# Crp/Fnr family regulator: binder mutations, one question at a time

The target is a Crp/Fnr family transcriptional regulator from Sphingobacterium, and the sequence shown may be one domain of it.

Target sequence: MKREKILLTDYLDSIFPLWEKEVPKFMDYIEEIKLETDEPLPSQRGDIYFVSSGAIAKYHKKIPKRYITPGELIMIKFDSKPLFFRALEDSCILLIQRRDLYQLANNYPVTIQLYDQLLARQEQAADFRELVLEMPKAERLEMFRSKFSTIIPLINRTELASYLGVSREYLRRLF

Starting binder sequence: MLSREEKLEAVAEVLLELFAREESDEDLGEVLARLIAEADMIEAAHEVADELKERGISISKEETFLLLKELARRAR

The predicted pose of the binder on its target:
């Protein structure tokens, strides 16, 4: 159990170094979710999810929008569009529920600052696909490979082409 | 520079604009009670603080959360 939390503690240390002192019971509320390959992540707005192992894909209207790898967050905002999350391989996810976050914030109002830092970091990660789509098509696969080499064997060519905004035939020529 | 009471008033106004349901006559206390029951107060503080900033009123998300709690306390 403690090993699954190492990446999360490293993540928290990097974004909010005093988190352990300022929000001392944060880890007490962490729950573990295990997903098998292709299993949907049952996600709720306001909850925070952290990928400790495996890989998760985020879809909107069946279009892949984001891939989440170990050491990264999933946060679903209050006004989000319909989203679907799927495990690309057997995965371990750490969860803190929004009810427990509220309880922490009542006891330690600095929790609001931690929440804001988590949200900002997740929003930075969500921008990657937009950056790829702004690039010339010929460069998109190599940009994707630079960040997501571990994801490539987990998805089919149709899905990858959809993420990169190119046809499947065009993508085949890039290999 | 806004006094604490002016901040409470600004936060209450924006909260109602963003979170009161159009088809109901929810007052401030009812909106706050619902947000607490749904565990949505952190999200509400985030959204209210962002909206206030768009209007030129700088209240941190932490202070906005505390102001929302005070409004809830007064509404009981």
């Amino acid at each position: 159990m403690k090993r699954e939390k190492i990446l999360l503690t490293d993540y928290l240390d990097s974004i909010f170094p005093l988190w352990e002192k300022e929000v001392p019971k944060f880890m007490d509320y962490i729950e573990e979710i295990k997903l098998e390959t292709d299993e949907p992540l049952p996600s709720q707005r306001g909850d925070i999810y952290f990928v400790s192992s495996g890989a998760i894909a985020k879809y909107h209207k069946k279009i892949p929008k984001r891939y989440i790898t170990p050491g990264e967050l999933i946060m679903i905002k209050f006004d989000s569009k319909p989203l679907f999350f799927r495990a690309l391989e057997d995965s371990c996810i750490l969860l803190i529920q929004r009810r427990d976050l509220y309880q922490l914030a009542n006891n330690y109002p600095v929790t609001i600052q931690l929440y804001d830092q988590l949200l900002a970091r997740q929003e930075q990660a969500a921008d990657f696909r937009e950056l790829v789509l702004e690039m010339p098509k010929a460069e998109r696969l190599e940009m994707f490979r630079s960040k997501f080499s571990t994801i490539i064997p987990l998805i089919n060519r149709t899905e990858l082409a959809s993420y990169l905004g190119v046809s499947r035939e065009y993508l085949r020529r890039l290999f | 520079m806004l006094s604490r009471e002016e901040k409470l008033e600004a936060v209450a106004e924006v909260l109602l604009e963003l979170f009161a349901r159009e088809e109901s006559d929810e007052d401030l206390g009812e909106v706050l009670a619902r947000l607490i029951a749904e565990a949505d107060m952190i999200e509400a503080a985030h959204e209210v603080a962002d909206e206030l900033k768009e209007r030129g009123i700088s209240i941190s998300k932490e202070e906005t959360f505390l102001l929302l709690k005070e409004l809830a306390r007064r509404a009981r």

The structures and binding effects described here are plausible, but all of them are computed and none has been measured.

## Glu62→Ile

What happens to affinity for the target when Glu62→Ile is introduced into the binder? The starting design is the first current lead. Its Glu62, on helix 4, lies against Pro109 and Ile112 of the target and hydrogen-bonds to target Gln113.

Prediction: Affinity falls, and by a large margin, so the starting design remains the current lead. Ile62 still meets target Ile112 but loses Pro109 and Gln113, and the neighboring binder residue Leu66 also loses Pro109. The lost contact with polar Gln113 is a likely part of the cost.

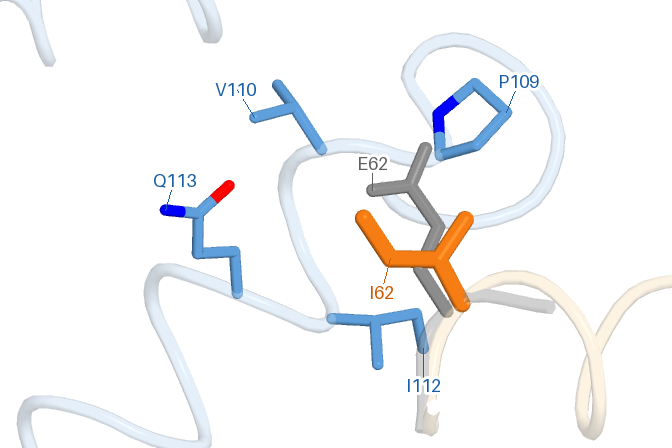
Glu62→Ile, with the old side chain in gray, the new one in orange and target residues Pro109, Val110, Ile112 and Gln113 in blue. The close-ups each come from a single predicted structure, whose polar contacts are dashed; the text counts only contacts that most of the models share.

## Asp40→Pro

Is binding better after Asp40→Pro, or not? Asp40, on helix 3 of the binder, forms salt bridges with target Arg45 and Arg98 and also touches target Phe78.

Prediction: Not. It's far worse, and the current lead is unchanged. The model gives no trustworthy placement for this design, so there are no new contacts to interpret. Proline has no charge to offer the two arginines, which probably contributes.

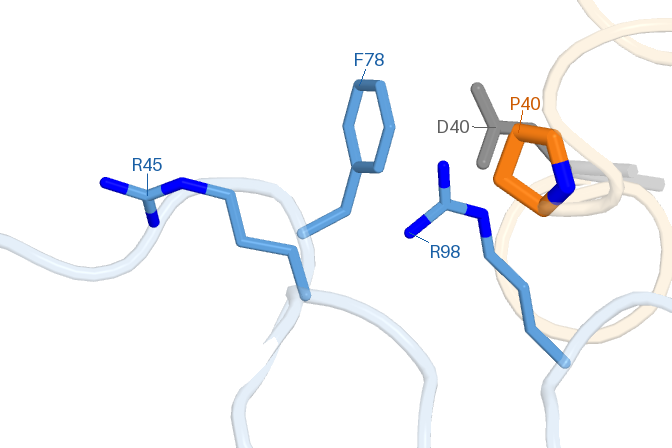
Asp40→Pro, shown with target residues Arg45, Phe78 and Arg98.

## Glu43→Phe

Tell me plainly whether Glu43→Phe helps or harms the binder's binding. On helix 3, the Glu43 side chain hydrogen-bonds to the backbone of target Phe78 and to target Tyr115, and it also rests against the Phe78 side chain.

Prediction: Helps. The modelled gain is clear, and this design becomes the current lead. Phe43 gives up both hydrogen bonds and keeps its contact with target Phe78. The likely reason is that an aromatic, nonpolar side chain suits the aromatic ring of Phe78 better than a charged one does.

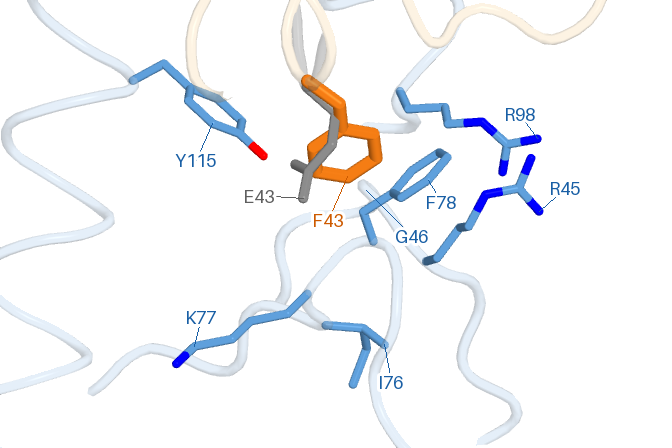
Glu43→Phe, shown near target residues Phe78, Arg98 and Tyr115.

## Ile42→Ala

Should Ile42→Ala be considered a gain-of-binding variant? Ile42, on helix 3 of the binder, sits among target Leu101, Ala105, Ile112 and Tyr115.

Prediction: No, it loses binding, and the expected loss is large. The current lead keeps Ile42. With alanine the model no longer settles on a reliable pose, so the new contacts can't be read. Alanine is much smaller than isoleucine and probably leaves this largely nonpolar site poorly filled.

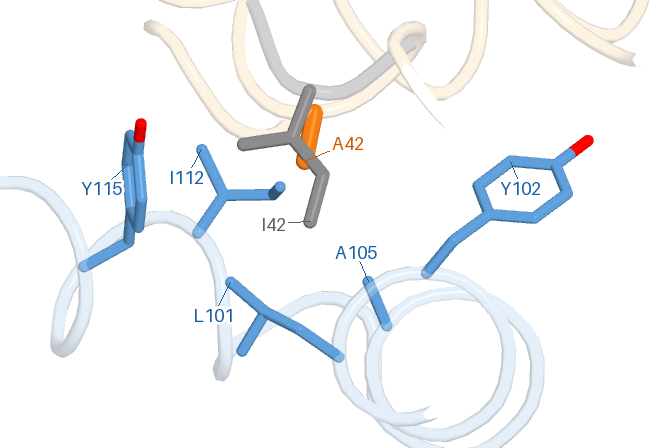
Ile42→Ala, shown with target residues Leu101, Tyr102, Ala105, Ile112 and Tyr115.

## Glu62→Trp

What happens to affinity for the target when Glu62→Trp is introduced into the binder? In the current lead, Glu62 on helix 4 touches target Pro109 and hydrogen-bonds to target Gln113.

Prediction: Affinity falls sharply, and the current lead stands. Trp62 retains Pro109 but has no contact with Gln113. As with isoleucine here, losing Gln113 may explain much of the drop, and the bulk of tryptophan may add to it.

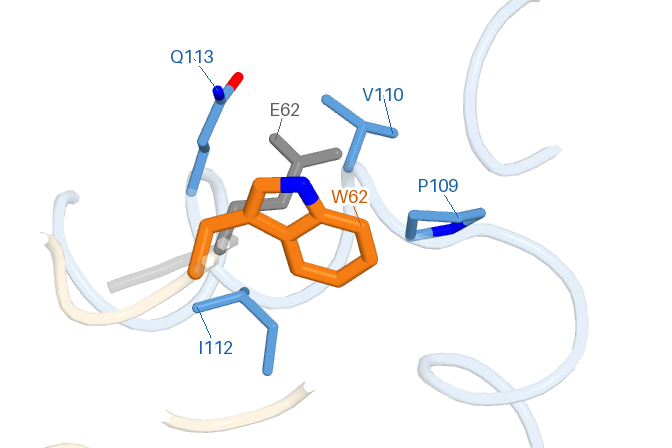
Glu62→Trp, shown with target residues Pro109, Val110, Ile112 and Gln113.

## His46→Phe

Is binding better after His46→Phe, or not? His46 is on helix 3 of the binder, and its one listed contact is with target Tyr115.

Prediction: Better, yes. The improvement is clear, and the current lead now carries Phe43 and Phe46. Phe46 reaches target Ile112, Tyr115, Asp116 and Leu119. Nearby, binder Ile42 gains contact with target Phe78 and Phe43 gains Asp79, while Asp40 loses Phe78. The larger nonpolar surface of phenylalanine probably suits Ile112, Tyr115 and Leu119.

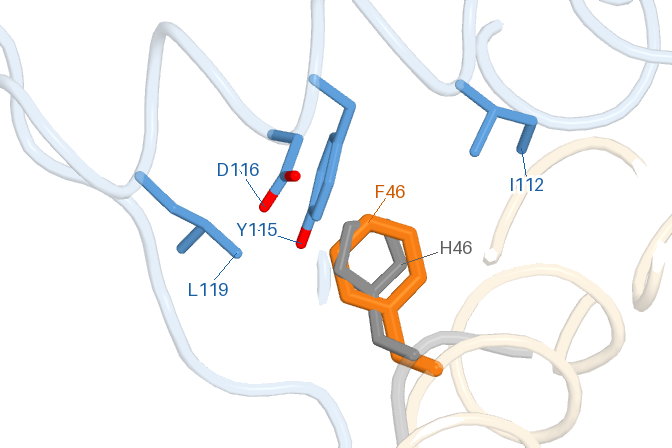
His46→Phe, shown with target residues Ile112, Tyr115, Asp116 and Leu119.

## Phe43→Thr

Tell me plainly whether Phe43→Thr helps or harms the binder's binding. Phe43, on helix 3, lies against target Phe78 and Asp79.

Prediction: Harms. Computed binding is worse, so Phe43 stays in the current lead. Thr43 touches Phe78 but not Asp79. Around it, binder Phe19 and Asp40 pick up Phe78, while Ile42 loses it and Lys69 loses a hydrogen bond to the backbone of target Asn106. Threonine is small and lacks an aromatic ring, so it probably covers Phe78 less well.

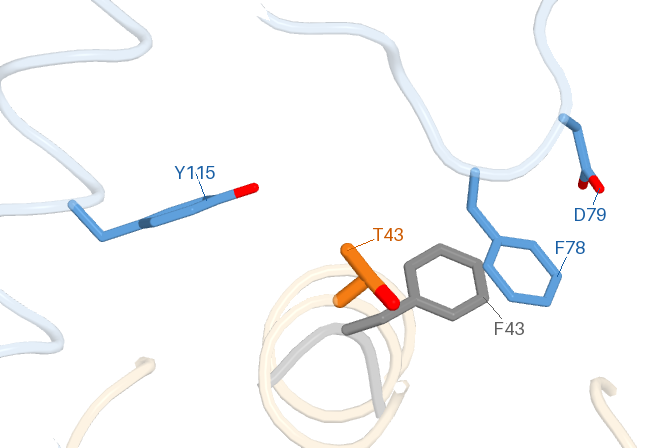
Phe43→Thr, shown with target residues Phe78, Asp79 and Tyr115.

## Glu62→Met

Should Glu62→Met be considered a gain-of-binding variant? Glu62, on helix 4, touches target Pro109 and Ile112 and hydrogen-bonds to Gln113.

Prediction: No, binding is about neutral, and the current lead keeps Glu62. Met62 gives up the hydrogen bond but lies against Pro109, Ile112 and Gln113. Keeping all three neighbors, Gln113 included, may be why it avoids the losses predicted for isoleucine and tryptophan.

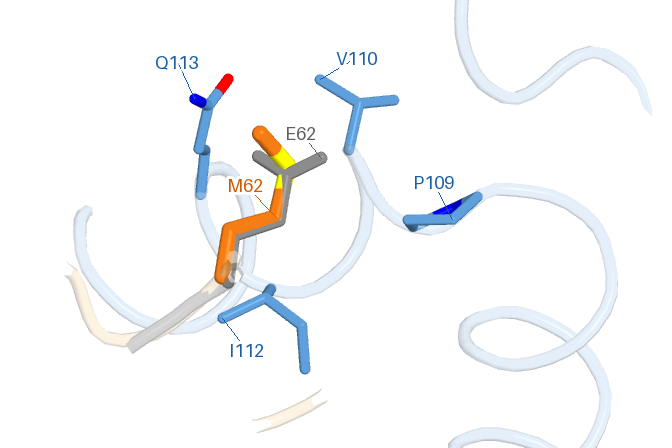
Glu62→Met, shown with target residues Pro109, Val110, Ile112 and Gln113.

## Ile42→Trp

What happens to affinity for the target when Ile42→Trp is introduced into the binder? In the current lead, Ile42 on helix 3 contacts target Phe78, Leu101, Ala105, Ile112 and Tyr115.

Prediction: Affinity falls by a large margin, and Ile42 is retained. The model has no dependable pose to offer, so the contacts say nothing further. Tryptophan is nonpolar enough for this site but much larger than isoleucine, and probably too big for it.

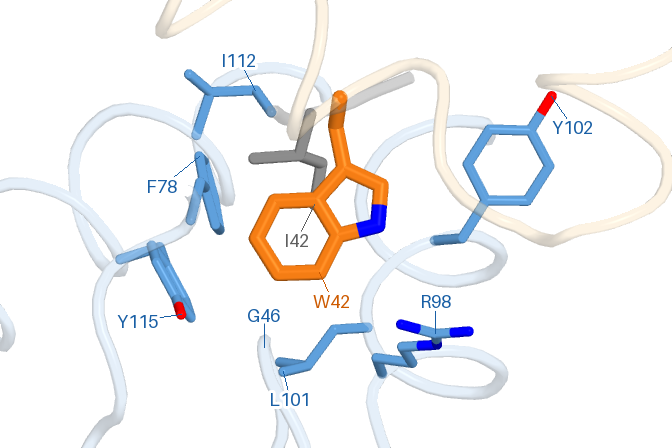
Ile42→Trp, shown near target residues Phe78, Leu101, Tyr102, Ile112 and Tyr115.

## Ala39→His

Is binding better after Ala39→His, or not? Ala39 lies in the binder loop just before helix 3, against target Arg98 and Arg99.

Prediction: Not. It's worse, and the current lead is unchanged. His39 meets the same two arginines, but elsewhere Ile42 loses target Phe78 and Phe43 loses Asp79. The larger side chain may disturb how the neighboring helix sits, though the contacts don't settle the matter.

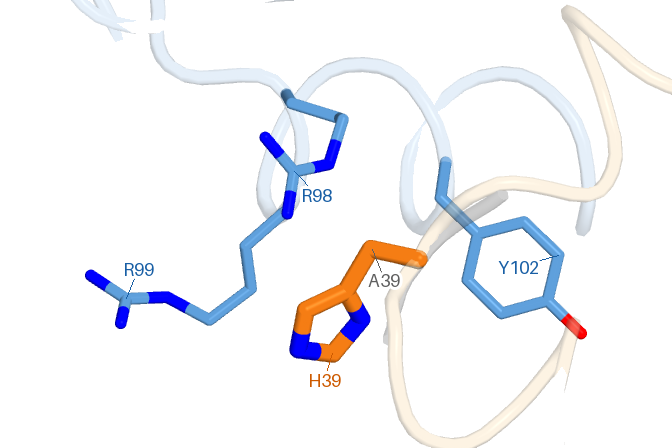
Ala39→His, shown with target residues Arg98, Arg99 and Tyr102.

## Lys61→Pro

Tell me plainly whether Lys61→Pro helps or harms the binder's binding. Lys61, on helix 4, forms a salt bridge with target Asp116.

Prediction: Harms. Binding is modelled as worse, and Lys61 stays. Pro61 has only a marginal contact with target Ile112, and the contacts of Ile42 with Phe78 and of Phe43 with Asp79 disappear. Losing the positive charge opposite Asp116 is a likely contributor.

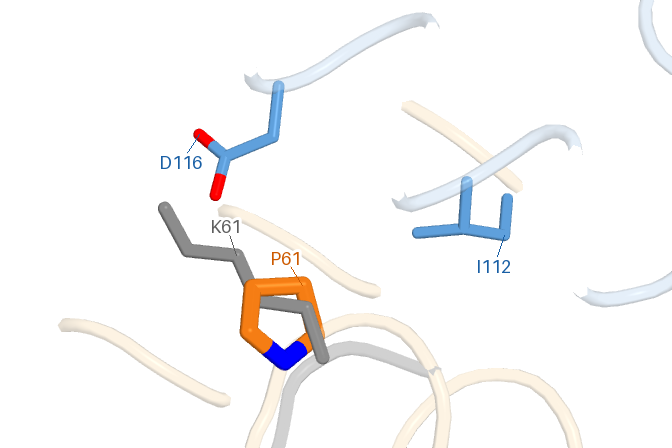
Lys61→Pro, shown with target residues Ile112 and Asp116.

## Lys69→Ile

Should Lys69→Ile be considered a gain-of-binding variant? The Lys69 side chain, on helix 4, hydrogen-bonds to both the backbone and the side chain of target Asn106.

Prediction: No, binding is roughly neutral, and the current lead keeps Lys69. Ile69 drops the hydrogen bonds and lies against target Tyr102 instead. The new nonpolar contact probably offsets the lost polar ones.

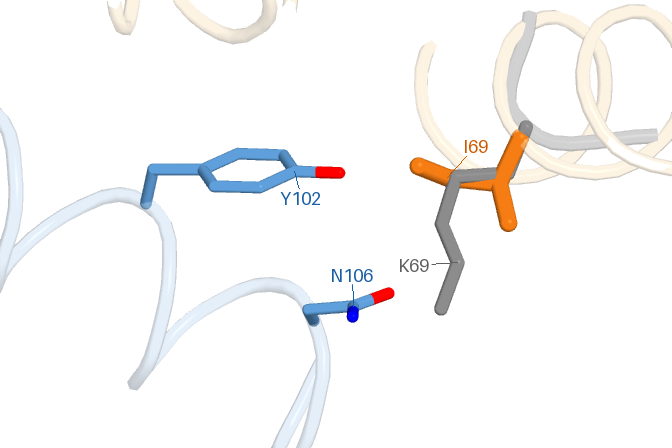
Lys69→Ile, shown with target residues Tyr102 and Asn106.

## Asp40→Asn

What happens to affinity for the target when Asp40→Asn is introduced into the binder? Asp40, on helix 3, holds salt bridges with target Arg45 and Arg98.

Prediction: Affinity falls, and Asp40 remains in the current lead. Asn40 makes only slight contact with Phe78 and Arg98, while Ile42 loses Phe78 and Phe43 loses Asp79. Asparagine is close to aspartate in size but uncharged, so the missing negative charge is the likeliest reason.

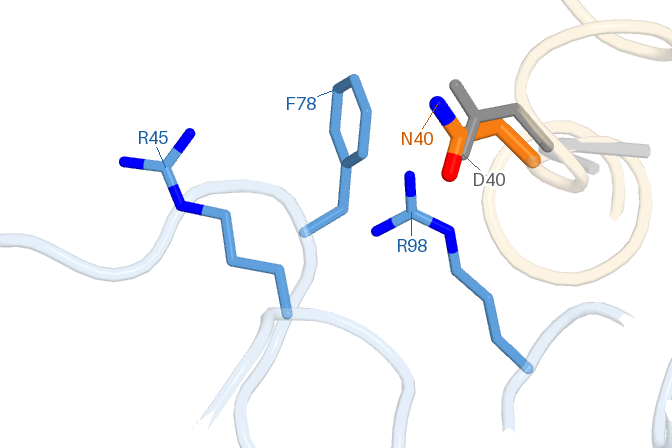
Asp40→Asn, shown with target residues Arg45, Phe78 and Arg98.

## Phe43→Tyr

Is binding better after Phe43→Tyr, or not? Phe43, on helix 3, rests against target Phe78 and Asp79.

Prediction: Not better; about unchanged, so the current lead keeps Phe43. Tyr43 touches the same two residues. Both side chains are aromatic, which probably matters more here than the added hydroxyl.

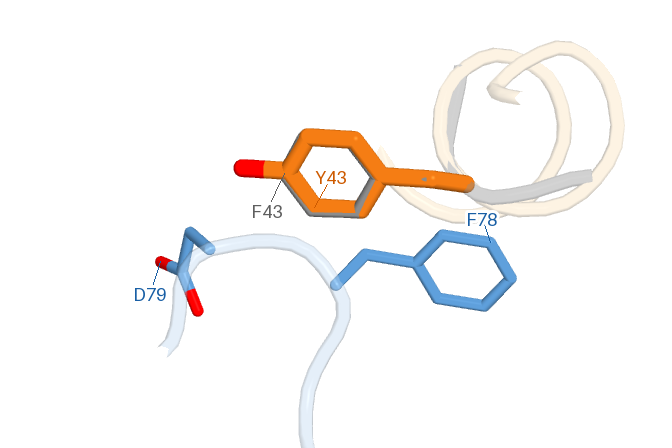
Phe43→Tyr, shown with target residues Phe78 and Asp79.

## Glu62→Leu

Tell me plainly whether Glu62→Leu helps or harms the binder's binding. Glu62, on helix 4, touches target Pro109 and Ile112 and hydrogen-bonds to Gln113.

Prediction: Neither, really. Binding comes out about the same, and Glu62 stays. Leu62 contacts Pro109, Ile112 and Gln113, just as methionine does. Nonpolar contact with all three probably makes up for the lost hydrogen bond.

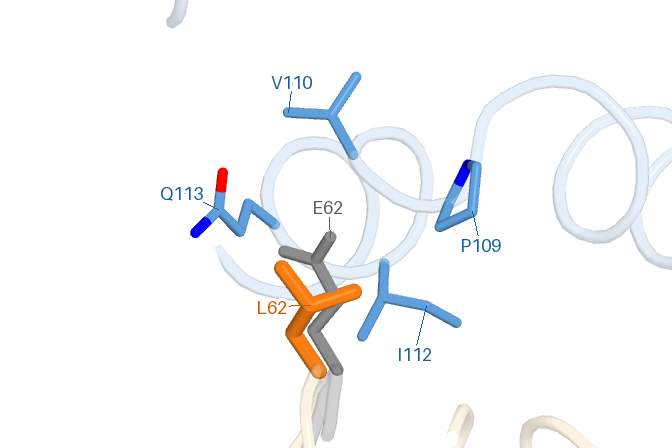
Glu62→Leu, shown with target residues Pro109, Val110, Ile112 and Gln113.

## Ala39→Met

Should Ala39→Met be considered a gain-of-binding variant? Ala39, in the loop before helix 3, lies against target Arg98 and Arg99.

Prediction: No, it loses binding, and heavily. The current lead keeps Ala39. Met39 touches Arg99 and Tyr102 but no longer Arg98. Like histidine, methionine is much larger than alanine, and this spot probably has little room for it.

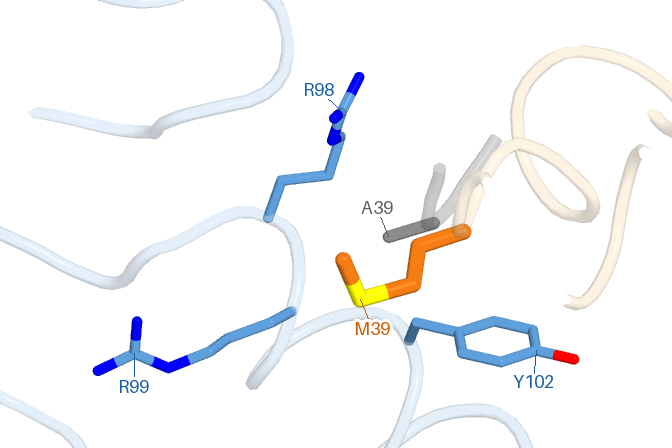
Ala39→Met, shown with target residues Arg98, Arg99 and Tyr102.

## Phe46→Tyr

What happens to affinity for the target when Phe46→Tyr is introduced into the binder? Phe46, on helix 3, contacts target Ile112, Tyr115, Asp116 and Leu119.

Prediction: Affinity holds about steady, and the current lead keeps Phe46. Tyr46 retains Tyr115, Asp116 and Leu119, loses Ile112, and gains a hydrogen bond to Asp116. Meanwhile binder Lys61 loses its salt bridge with Asp116. The gain and the losses probably cancel.

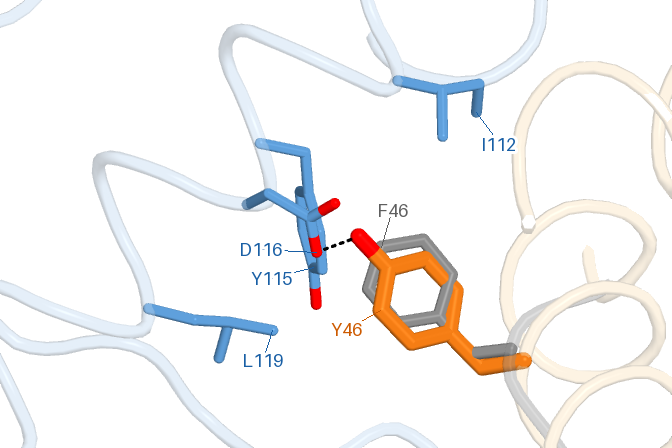
Phe46→Tyr, shown with target residues Ile112, Tyr115, Asp116 and Leu119.

## The final design: Glu43→Phe + His46→Phe

The best design overall is the lead carrying Glu43→Phe + His46→Phe. It is predicted to bind far better than the starting design, and each mutation is predicted to help when it is added.

Final binder sequence: MLSREEKLEAVAEVLLELFAREESDEDLGEVLARLIAEADMIFAAFEVADELKERGISISKEETFLLLKELARRAR

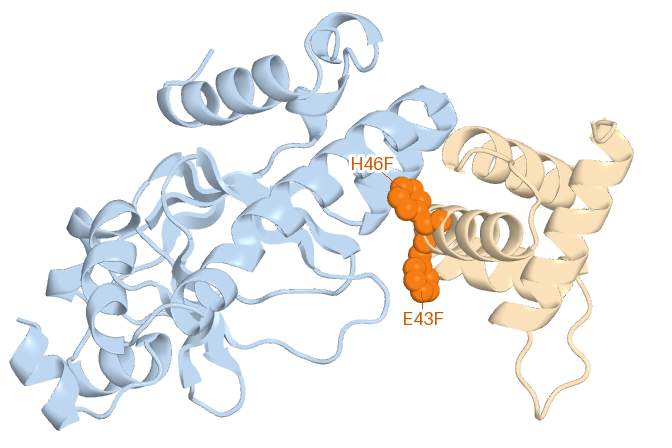
The whole final complex, with the target in pale blue, the binder in pale orange and the side chains that differ from the start as orange spheres.

## What this target wants from a binder

The predictions favor a nonpolar center on helix 3 with charges around it. Position 42 faces target Leu101, Ala105, Ile112 and Tyr115 and favors isoleucine; alanine is probably too small and tryptophan too large. Position 43 favors an aromatic side chain against Phe78: phenylalanine and tyrosine come out level, while glutamate and threonine each do worse than phenylalanine. Position 46 also favors phenylalanine or tyrosine, near Tyr115 and Leu119, with phenylalanine ahead of histidine.

Around that center, position 40 needs a negative charge for target Arg45 and Arg98, since even the similar-sized asparagine costs binding. Position 61 appears to want a positive charge near Asp116, though proline is the only replacement tried and it changes more than charge. Position 39 favors small alanine beside Arg98 and Arg99, and both larger side chains do worse.

Helix 4 is more tolerant in places. Position 62 accepts glutamate, methionine or leucine, all of which contact Pro109, Ile112 and Gln113; isoleucine and tryptophan, which lose Gln113, are best avoided. Position 69 accepts lysine or isoleucine. Binder residues Ile36, Met41 and Phe65 contact target Tyr102, and Leu66 contacts Pro109, but none of these four is varied, so their importance is inferred from contacts alone.